The target is an ArsR family transcriptional regulator from Actinomycetes.

Target sequence: MPGTSETAPSDTVSEPCLRGDAALARAFTFLGKRWNAVLLGVLGRRPSGFRELSRAIGRISDSVLSERLAELTRAGLIARTVDEGPPVSVSYALTDCGRALMPALEQISQWAQENLPSEGRRQAGE

Starting nanobody, numbered sequentially along the chain: QVQLVESGGGLVQAGGSLRLSCAASGRTDYVLKMGWFRQAPGKEREFVAAIRVSSGKTYYADSVKGRFTISRDNAKNTVYLQMNSLKPEDTAVYYCAATYSFLFNFDEDDMSYWGQGTQVTVSS

The two are predicted to dock like this:
């Protein structure tokens, strides 16, 4: 049982519950941007190149896609690999950190399917 | 890396039953869904059934609803397909598949790993 790692220092910390909310806010800095969660989902199927990702999303510009891949790479959620064979090719894949995020994204997606109205329902004025 | 091994296929008469098993091993801790696809001779591989690992929610192709039941033994990382009221059109190689993605549209492109397949033959 690892719970001995420090009840005493933790017990004296008066930090507000907002510290837990700070971690969630950090997560949604990446996940709240358009396309980031979908990119992670497409990469959860298999490693993919830039053009394949562009086609899978369909409505993302190349400049936005490039920016999002760079951001996800810097966050440690995906890895960029260069195959230097002719022709040179670039592939993106989830890291272990990115794979660990997938169950959480699945639960969010399932919750949204069950609880948030579809675009048609929302447009119907409920 | 996930390895999937199917078993339980065979020859059965129309109206009969078979139970397929798929044992998963390797890095299974992030698998989000497991399921079954099938491929009849000369046809494309098609979705049969899937189960969400976290909740046990199940999905079925219309052609098998009410006849097939997918289930999972969490302790053994094994998925089962109980196939009842079998018809000659169910004859196919049945493949176990798994995915790490939350995206799932009942398409083989959604799946990350595949087994080698097990033959099911339904005679009239």
């Amino acid at each position: 049982m690892p719970g001995t790692s420090e009840t005493a220092p933790s017990d004296t910390v008066s930090e507000p519950c907002l510290r837990g909310d700070a971690a969630l806010a950090r997560a949604f800095t990446f996940l709240g941007k358009r396309w980031n969660a979908v990119l992670l989902g497409v990469l959860g199927r298999r490693p993919s190149g830039f053009r394949e990702l562009s086609r899978a999303i369909g409505r993302i510009s190349d400049s936005v896609l490039s920016e999002r891949l760079a951001e996800l790479t810097r966050a440690g959620l995906i890895a960029r690999t260069v195959d230097e064979g002719p022709p040179v090719s670039v592939s993106y894949a989830l890291t272990d950190c990115g794979r660990a995020l997938m169950p959480a994204l699945e639960q969010i997606s399932q919750w949204a399917q069950e609880n948030l109205p579809s675009e048609g329902r929302r447009q119907a004025g409920e | 890396q996930v390895q999937l091994v199917e078993s339980g296929g065979g020859l059965v008469q129309a109206g009969g039953s078979l139970r397929l098993s798929c044992a998963a091993s390797g890095r299974t801790d992030y698998v989000l869904k497991m399921g079954w696809f099938r491929q009849a001779p000369g046809k494309e591989r098609e979705f049969v059934a899937a189960i969400r690992v976290s909740s046990g929610k199940t999905y079925y192709a219309d052609s098998v609803k009410g006849r097939f039941t997918i289930s999972r033994d969490n302790a053994k990382n094994t998925v089962y397909l109980q196939m009842n009221s079998l018809k000659p059109e169910d004859t196919a190689v049945y493949y176990c598949a798994a995915t790490y993605s939350f995206l799932f549209n009942f398409d083989e492109d959604d799946m990350s790993y595949w087994g080698q397949g097990t033959q099911v033959t339904v005679s009239s």

All structures and effects of sequence changes described here are computed predictions, not measurements.

## Variant 1

Problem: Were the binder to carry Ser101Thr + Phe102Arg, how would it fare against the starting design, the first parent sequence?

Solution: It is predicted to fare far worse. In the parent's CDR3, Ser101 hydrogen-bonds to the backbone of target Gly41 and rests against Gly44 and Arg45, while Phe102 lies on target Gly41, Met102, Leu105 and Glu106. The variant has no reliable pose. Arginine brings charge to a largely nonpolar patch and threonine adds a branch close to a helix, so either could be responsible.

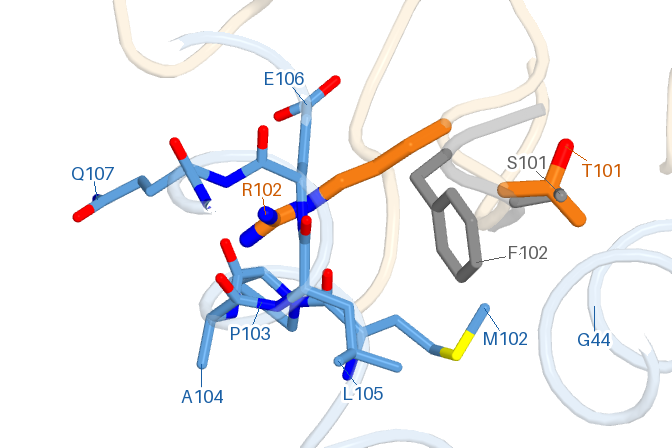
Phe102Arg + Ser101Thr laid onto the parent's pose near target Gly44, Met102, Leu105 and Glu106, with old side chains gray, new ones orange and target residues blue. These views use one predicted model apiece and draw its polar contacts as dashes; a bond that most other predictions lack is treated as absent in the text.

## Variant 2

Problem: Would Leu32Asn + Met111Tyr help or hurt the interaction?

Solution: Hurt, and badly, according to the prediction. Leu32 in CDR1 packs against target Met102, Pro103 and Glu106, and Met111 in CDR3 hydrogen-bonds to the target's Arg46 through its own backbone. The variant cannot be placed with confidence. Polar asparagine is probably a poor substitute on that greasy surface, though the tyrosine may contribute.

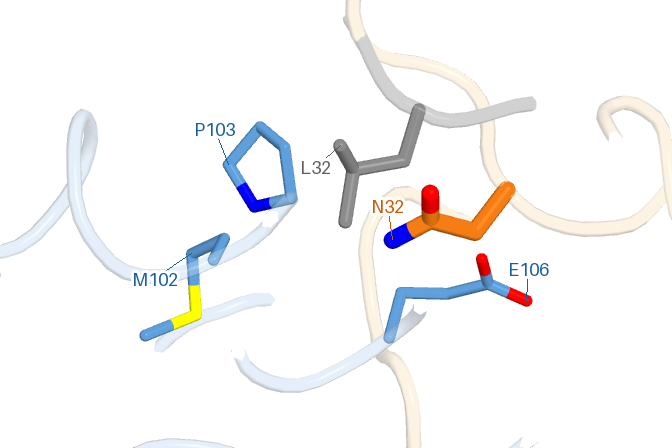
Leu32Asn beside target Met102, Pro103 and Glu106.

## Variant 3

Problem: Should Lys33Pro + Arg52Tyr be avoided?

Solution: Not necessarily; predicted binding is about the same. Lys33 in CDR1 and Arg52 in CDR2 both form salt bridges with target Glu106, and Arg52 also hydrogen-bonds to Gln110. Pro33 makes no lasting contact, and Tyr52 simply leans on Glu106. New hydrogen bonds, from binder Ser55 to Glu106 and from binder Thr99 to the Gly44 backbone, may compensate. The salt bridges appear replaceable, but the parent stays.

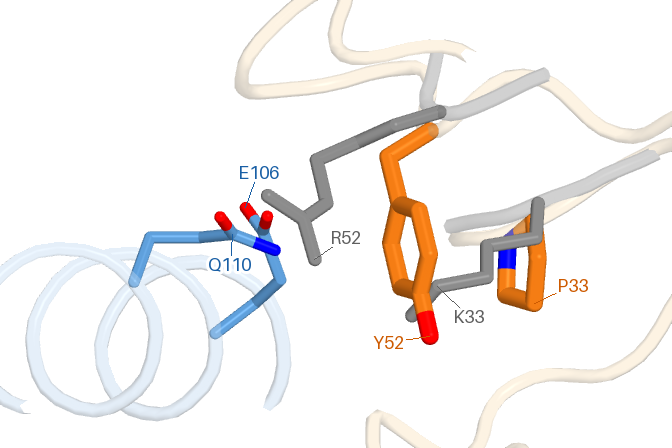
Arg52Tyr + Lys33Pro with target Glu106 and Gln110.

## Variant 4

Problem: Is Asp109Trp worth making?

Solution: Not for binding, where little change is expected. This CDR3 position hydrogen-bonds through its backbone to Arg46, in a target loop. Tryptophan keeps the bond and adds packing against Arg46, to no evident benefit. The edit is not kept.

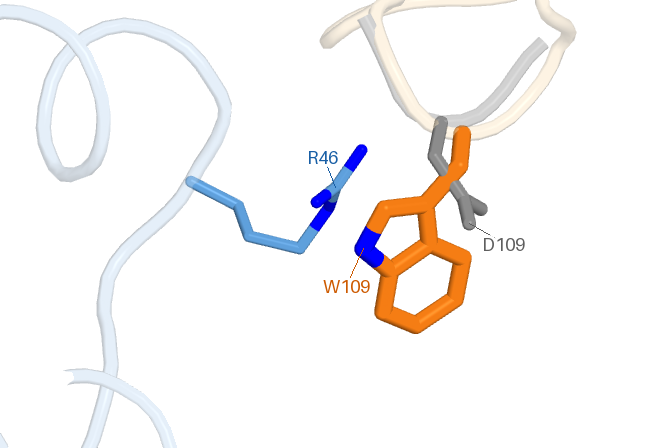
Asp109Trp next to target Arg46.

## Variant 5

Problem: If Ser101Pro + Asp109His went into the binder, would the complex be more or less stable?

Solution: Much less stable, the prediction says, and no dependable pose emerges. Proline has neither a hydroxyl nor a backbone NH, so it cannot donate Ser101's hydrogen bond to target Gly41, and it also constrains the loop. Since binder position 109 accepts even tryptophan, proline is the likelier cause.

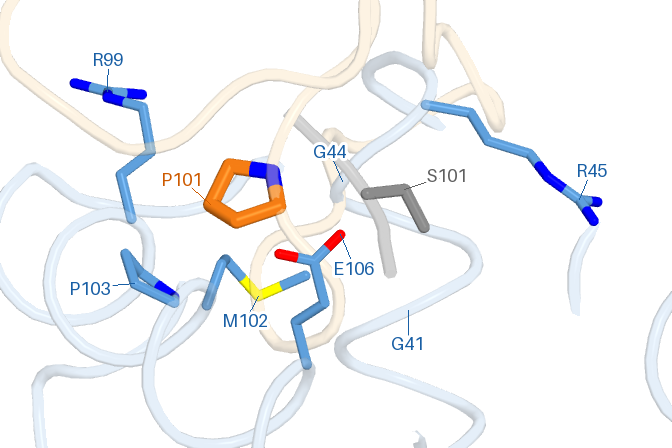
Ser101Pro laid onto the parent's pose, near target Gly41, Gly44 and Arg45.

## Variant 6

Problem: Does the Phe102Ile variant retain, exceed or fall short of the parent's binding?

Solution: It is predicted to fall far short. This edit alone leaves the binder without a convincing pose. Isoleucine is hydrophobic too, so greasiness is evidently not enough. The flat ring of phenylalanine probably fits over target Gly41 and against Met102 and Leu105 in a way that a shorter, branched side chain cannot.

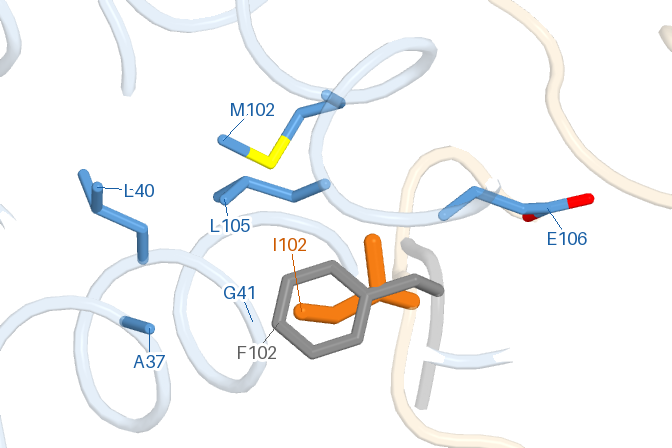
Phe102Ile among target Gly41, Met102, Leu105 and Glu106.

## Variant 7

Problem: How would a binder with Ser55Phe + Ser112Thr compare with the parent sequence?

Solution: It would likely be worse. Ser55 in CDR2 has no persistent contact, whereas Phe55 reaches target Gln107. In CDR3, Thr112 preserves serine's hydrogen bonds to the backbone of target Gly44 and Arg45 and adds packing on Arg45. Contacts are only gained, so they do not explain the decline.

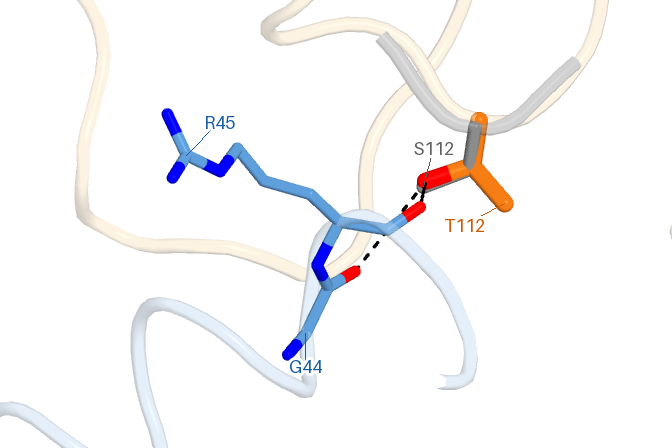
Ser112Thr beside target Gly44 and Arg45.

## Variant 8

Problem: Would Asp109Val help or hurt?

Solution: Neither, really, in the prediction. Valine makes the same backbone hydrogen bond to target Arg46 as aspartate. A main-chain bond needs no particular side chain, which probably explains this position's tolerance. The parent is unchanged.

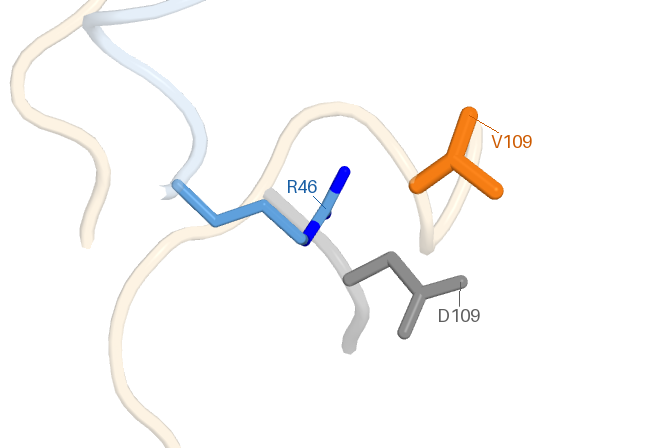
Asp109Val next to target Arg46.

## Variant 9

Problem: Is Asp110Tyr + Ser112Asp a pair to avoid?

Solution: Yes, predicted binding drops. Asp110 in CDR3 forms a salt bridge with target Arg45, which Tyr110 only grazes. Asp112 takes over that bridge but gives up serine's hydrogen bonds to the target backbone.

Elsewhere, binder Tyr30 loses its packing on target Ala100, and binder Tyr100 its packing on Arg99. CDR2 also rearranges: Arg52 trades its hydrogen bond to target Gln110 for one to Gln113, Ser55 bonds to Gln110, and Lys57 pairs with Glu114. The new polar contacts apparently do not make up for the losses.

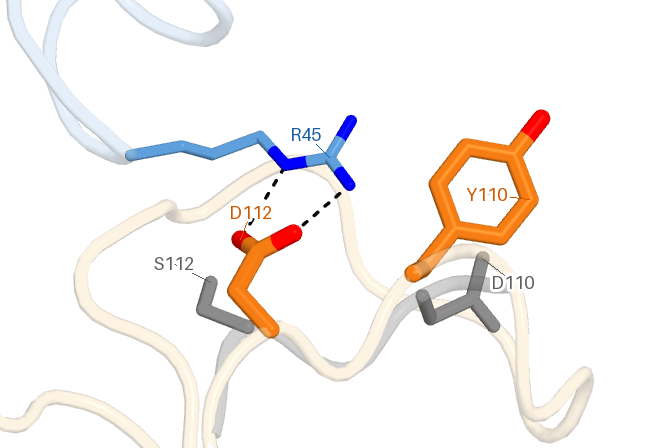
Ser112Asp + Asp110Tyr by target Arg45, with the parent laid onto the variant's pose.

## Variant 10

Problem: What about Asp109Glu + Ser112Arg: is it worth it?

Solution: Probably not; binding is predicted to fall. Glu109 keeps the backbone bond to target Arg46. Arg112 lies against target Arg45, Arg46 and Pro47 but loses serine's hydrogen bonds. Binder Lys33 also loses its salt bridge, while binder Ser54 gains a hydrogen bond to Glu106 and Thr99 and Ser101 gain bonds to Gly44. A long, positive side chain beside two target arginines is the more plausible liability.

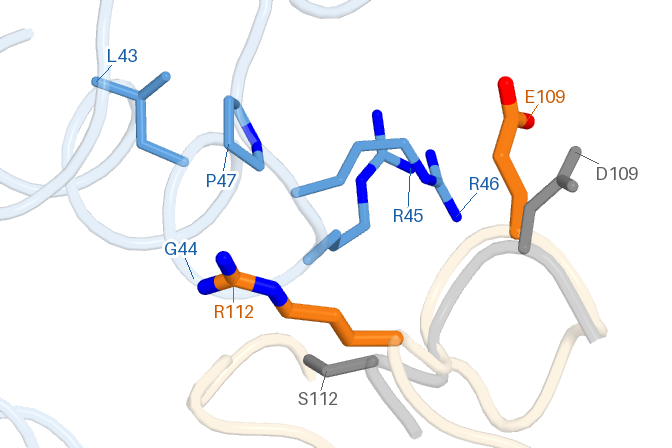
Ser112Arg + Asp109Glu near target Gly44, Arg45, Arg46 and Pro47.

## Variant 11

Problem: With Ser101Leu + Leu103Phe, would the complex gain or lose stability?

Solution: It is expected to lose a great deal, and its pose becomes uncertain. In the parent's CDR3, Leu103 fits against target Gly41, Val42 and Arg45, while Ser101 hydrogen-bonds to Gly41. Both edits add bulk against the same helix, and Leu101 lacks a hydroxyl. Crowding is a reasonable guess, but the two effects cannot be separated.

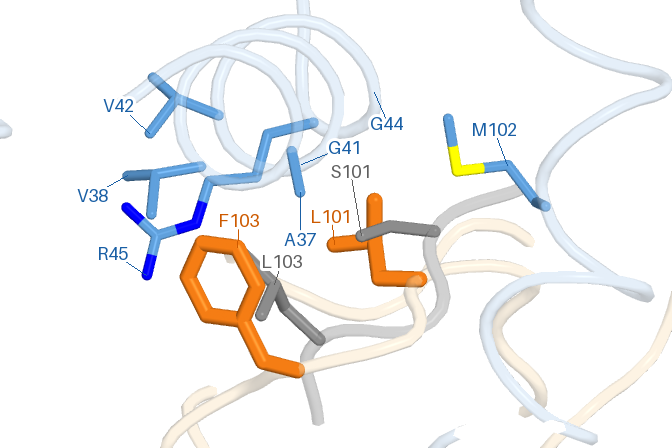
Leu103Phe + Ser101Leu along target Gly41, Val42, Gly44 and Arg45.

## Variant 12

Problem: Does Val53Leu + Ser54Arg match, exceed or fall below the parent's binding?

Solution: It exceeds it in the prediction. Both positions are in CDR2, and neither valine nor leucine at 53 holds a contact with the target. Ser54 only brushes target Glu106, whereas Arg54 packs against Pro103, and binder Lys57 gains a salt bridge with Glu114. Arginine's reach may be what helps, although leucine could shape the loop. This variant becomes the parent sequence.

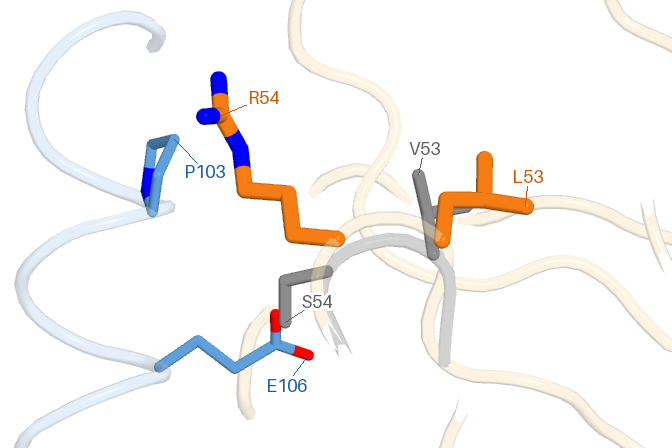
Ser54Arg + Val53Leu near target Pro103 and Glu106.

## Variant 13

Problem: Were the binder to carry Phe106Thr + Asp109Ser, how would it fare against the new parent?

Solution: Likely on par. In this parent, Phe106 in CDR3 touches Ala124 near the target's C-terminus, and Asp109 forms salt bridges with target Arg45 and Arg46. The variant loses these contacts, along with the bridge from binder Lys33 to Glu106, but Ser109 keeps the backbone bond to Arg46. The lost contacts seem to matter little. Neither edit is carried forward.

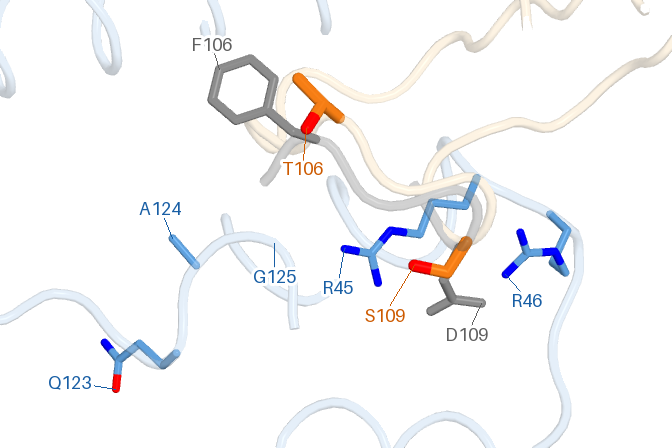
Asp109Ser + Phe106Thr with target Arg45, Arg46 and Ala124.

## Variant 14

Problem: Would Lys33Ala + Ser112Gly help or hurt the interaction?

Solution: Help, by the prediction. Ala33 gives up the salt bridge to target Glu106, and binder Lys57 loses its bridge to Glu114. Gly112 replaces serine's hydrogen bonds with a backbone-to-backbone bond to target Arg45. Binder Leu103 gains packing on Val38 and a backbone hydrogen bond to Arg45.

Glycine may let CDR3 settle more comfortably against the target, which would fit the declines in variants with threonine, aspartate or arginine here. Each came with a second edit, however, so this remains an inference. Both edits join the parent sequence.

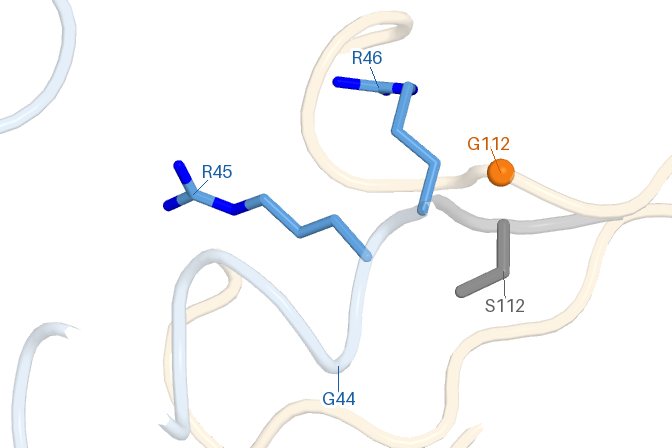
Ser112Gly beside target Gly44, Arg45 and Arg46.

## Variant 15

Problem: Should Met111Phe be avoided?

Solution: No, it boosts predicted binding and is kept. Phe111 makes the same backbone bond to target Arg46 as methionine and adds no contact of its own. Binder Leu103 trades packing on Val38 for packing on Arg45, and Asp109 gains a salt bridge with Arg45. The ring may act indirectly by supporting CDR3. This points toward Leu32Asn as the trouble in variant 2, although tyrosine's extra hydroxyl could also matter.

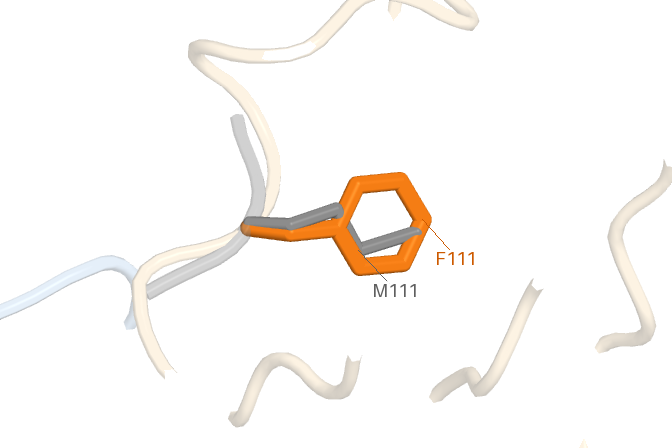
Met111Phe, with no target residue close enough to be drawn.

## What the target wants

The best design carries Lys33Ala + Val53Leu + Ser54Arg + Met111Phe + Ser112Gly. It has a confidently modelled interface and is predicted to bind far better than the starting nanobody.

Final sequence: QVQLVESGGGLVQAGGSLRLSCAASGRTDYVLAMGWFRQAPGKEREFVAAIRLRSGKTYYADSVKGRFTISRDNAKNTVYLQMNSLKPEDTAVYYCAATYSFLFNFDEDDFGYWGQGTQVTVSS

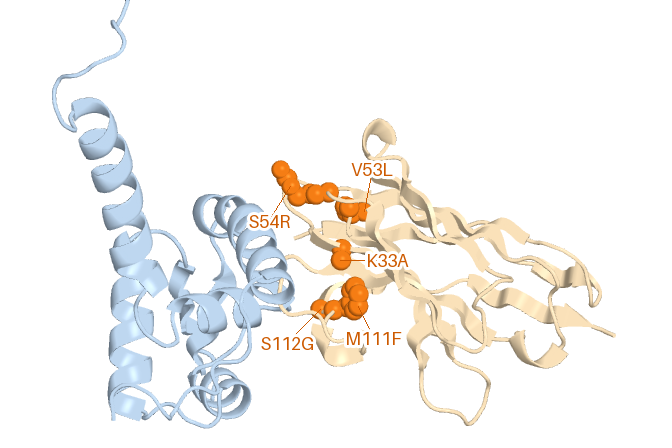
The final complex, with the target pale blue, the binder pale orange and side chains that differ from the start as orange spheres.

The predictions favor a CDR3 that fits closely against the target helices bearing Gly41 and Met102. The clearest requirement is binder Phe102, whose aromatic ring isoleucine cannot replace. Paired edits suggest keeping a small hydrogen-bond donor at binder position 101 and leucine at 103 and 32. Binder Tyr30, Tyr100 and Arg54 extend the packing over target Arg99, Ala100 and Pro103.

Around target Arg45 and Arg46, the predictions favor backbone hydrogen bonds from binder positions 109, 111 and 112. Position 109 accepts varied side chains, 111 prefers phenylalanine to methionine, and 112 appears to suit glycine. Binder Asp110 supplies a complementary charge, while the salt bridges from Lys33 and Asp109 seem dispensable.

The predictions argue against replacing Phe102 and, less directly, against bulk or proline at binder position 101, a polar residue at 32, and anything larger than serine at 112.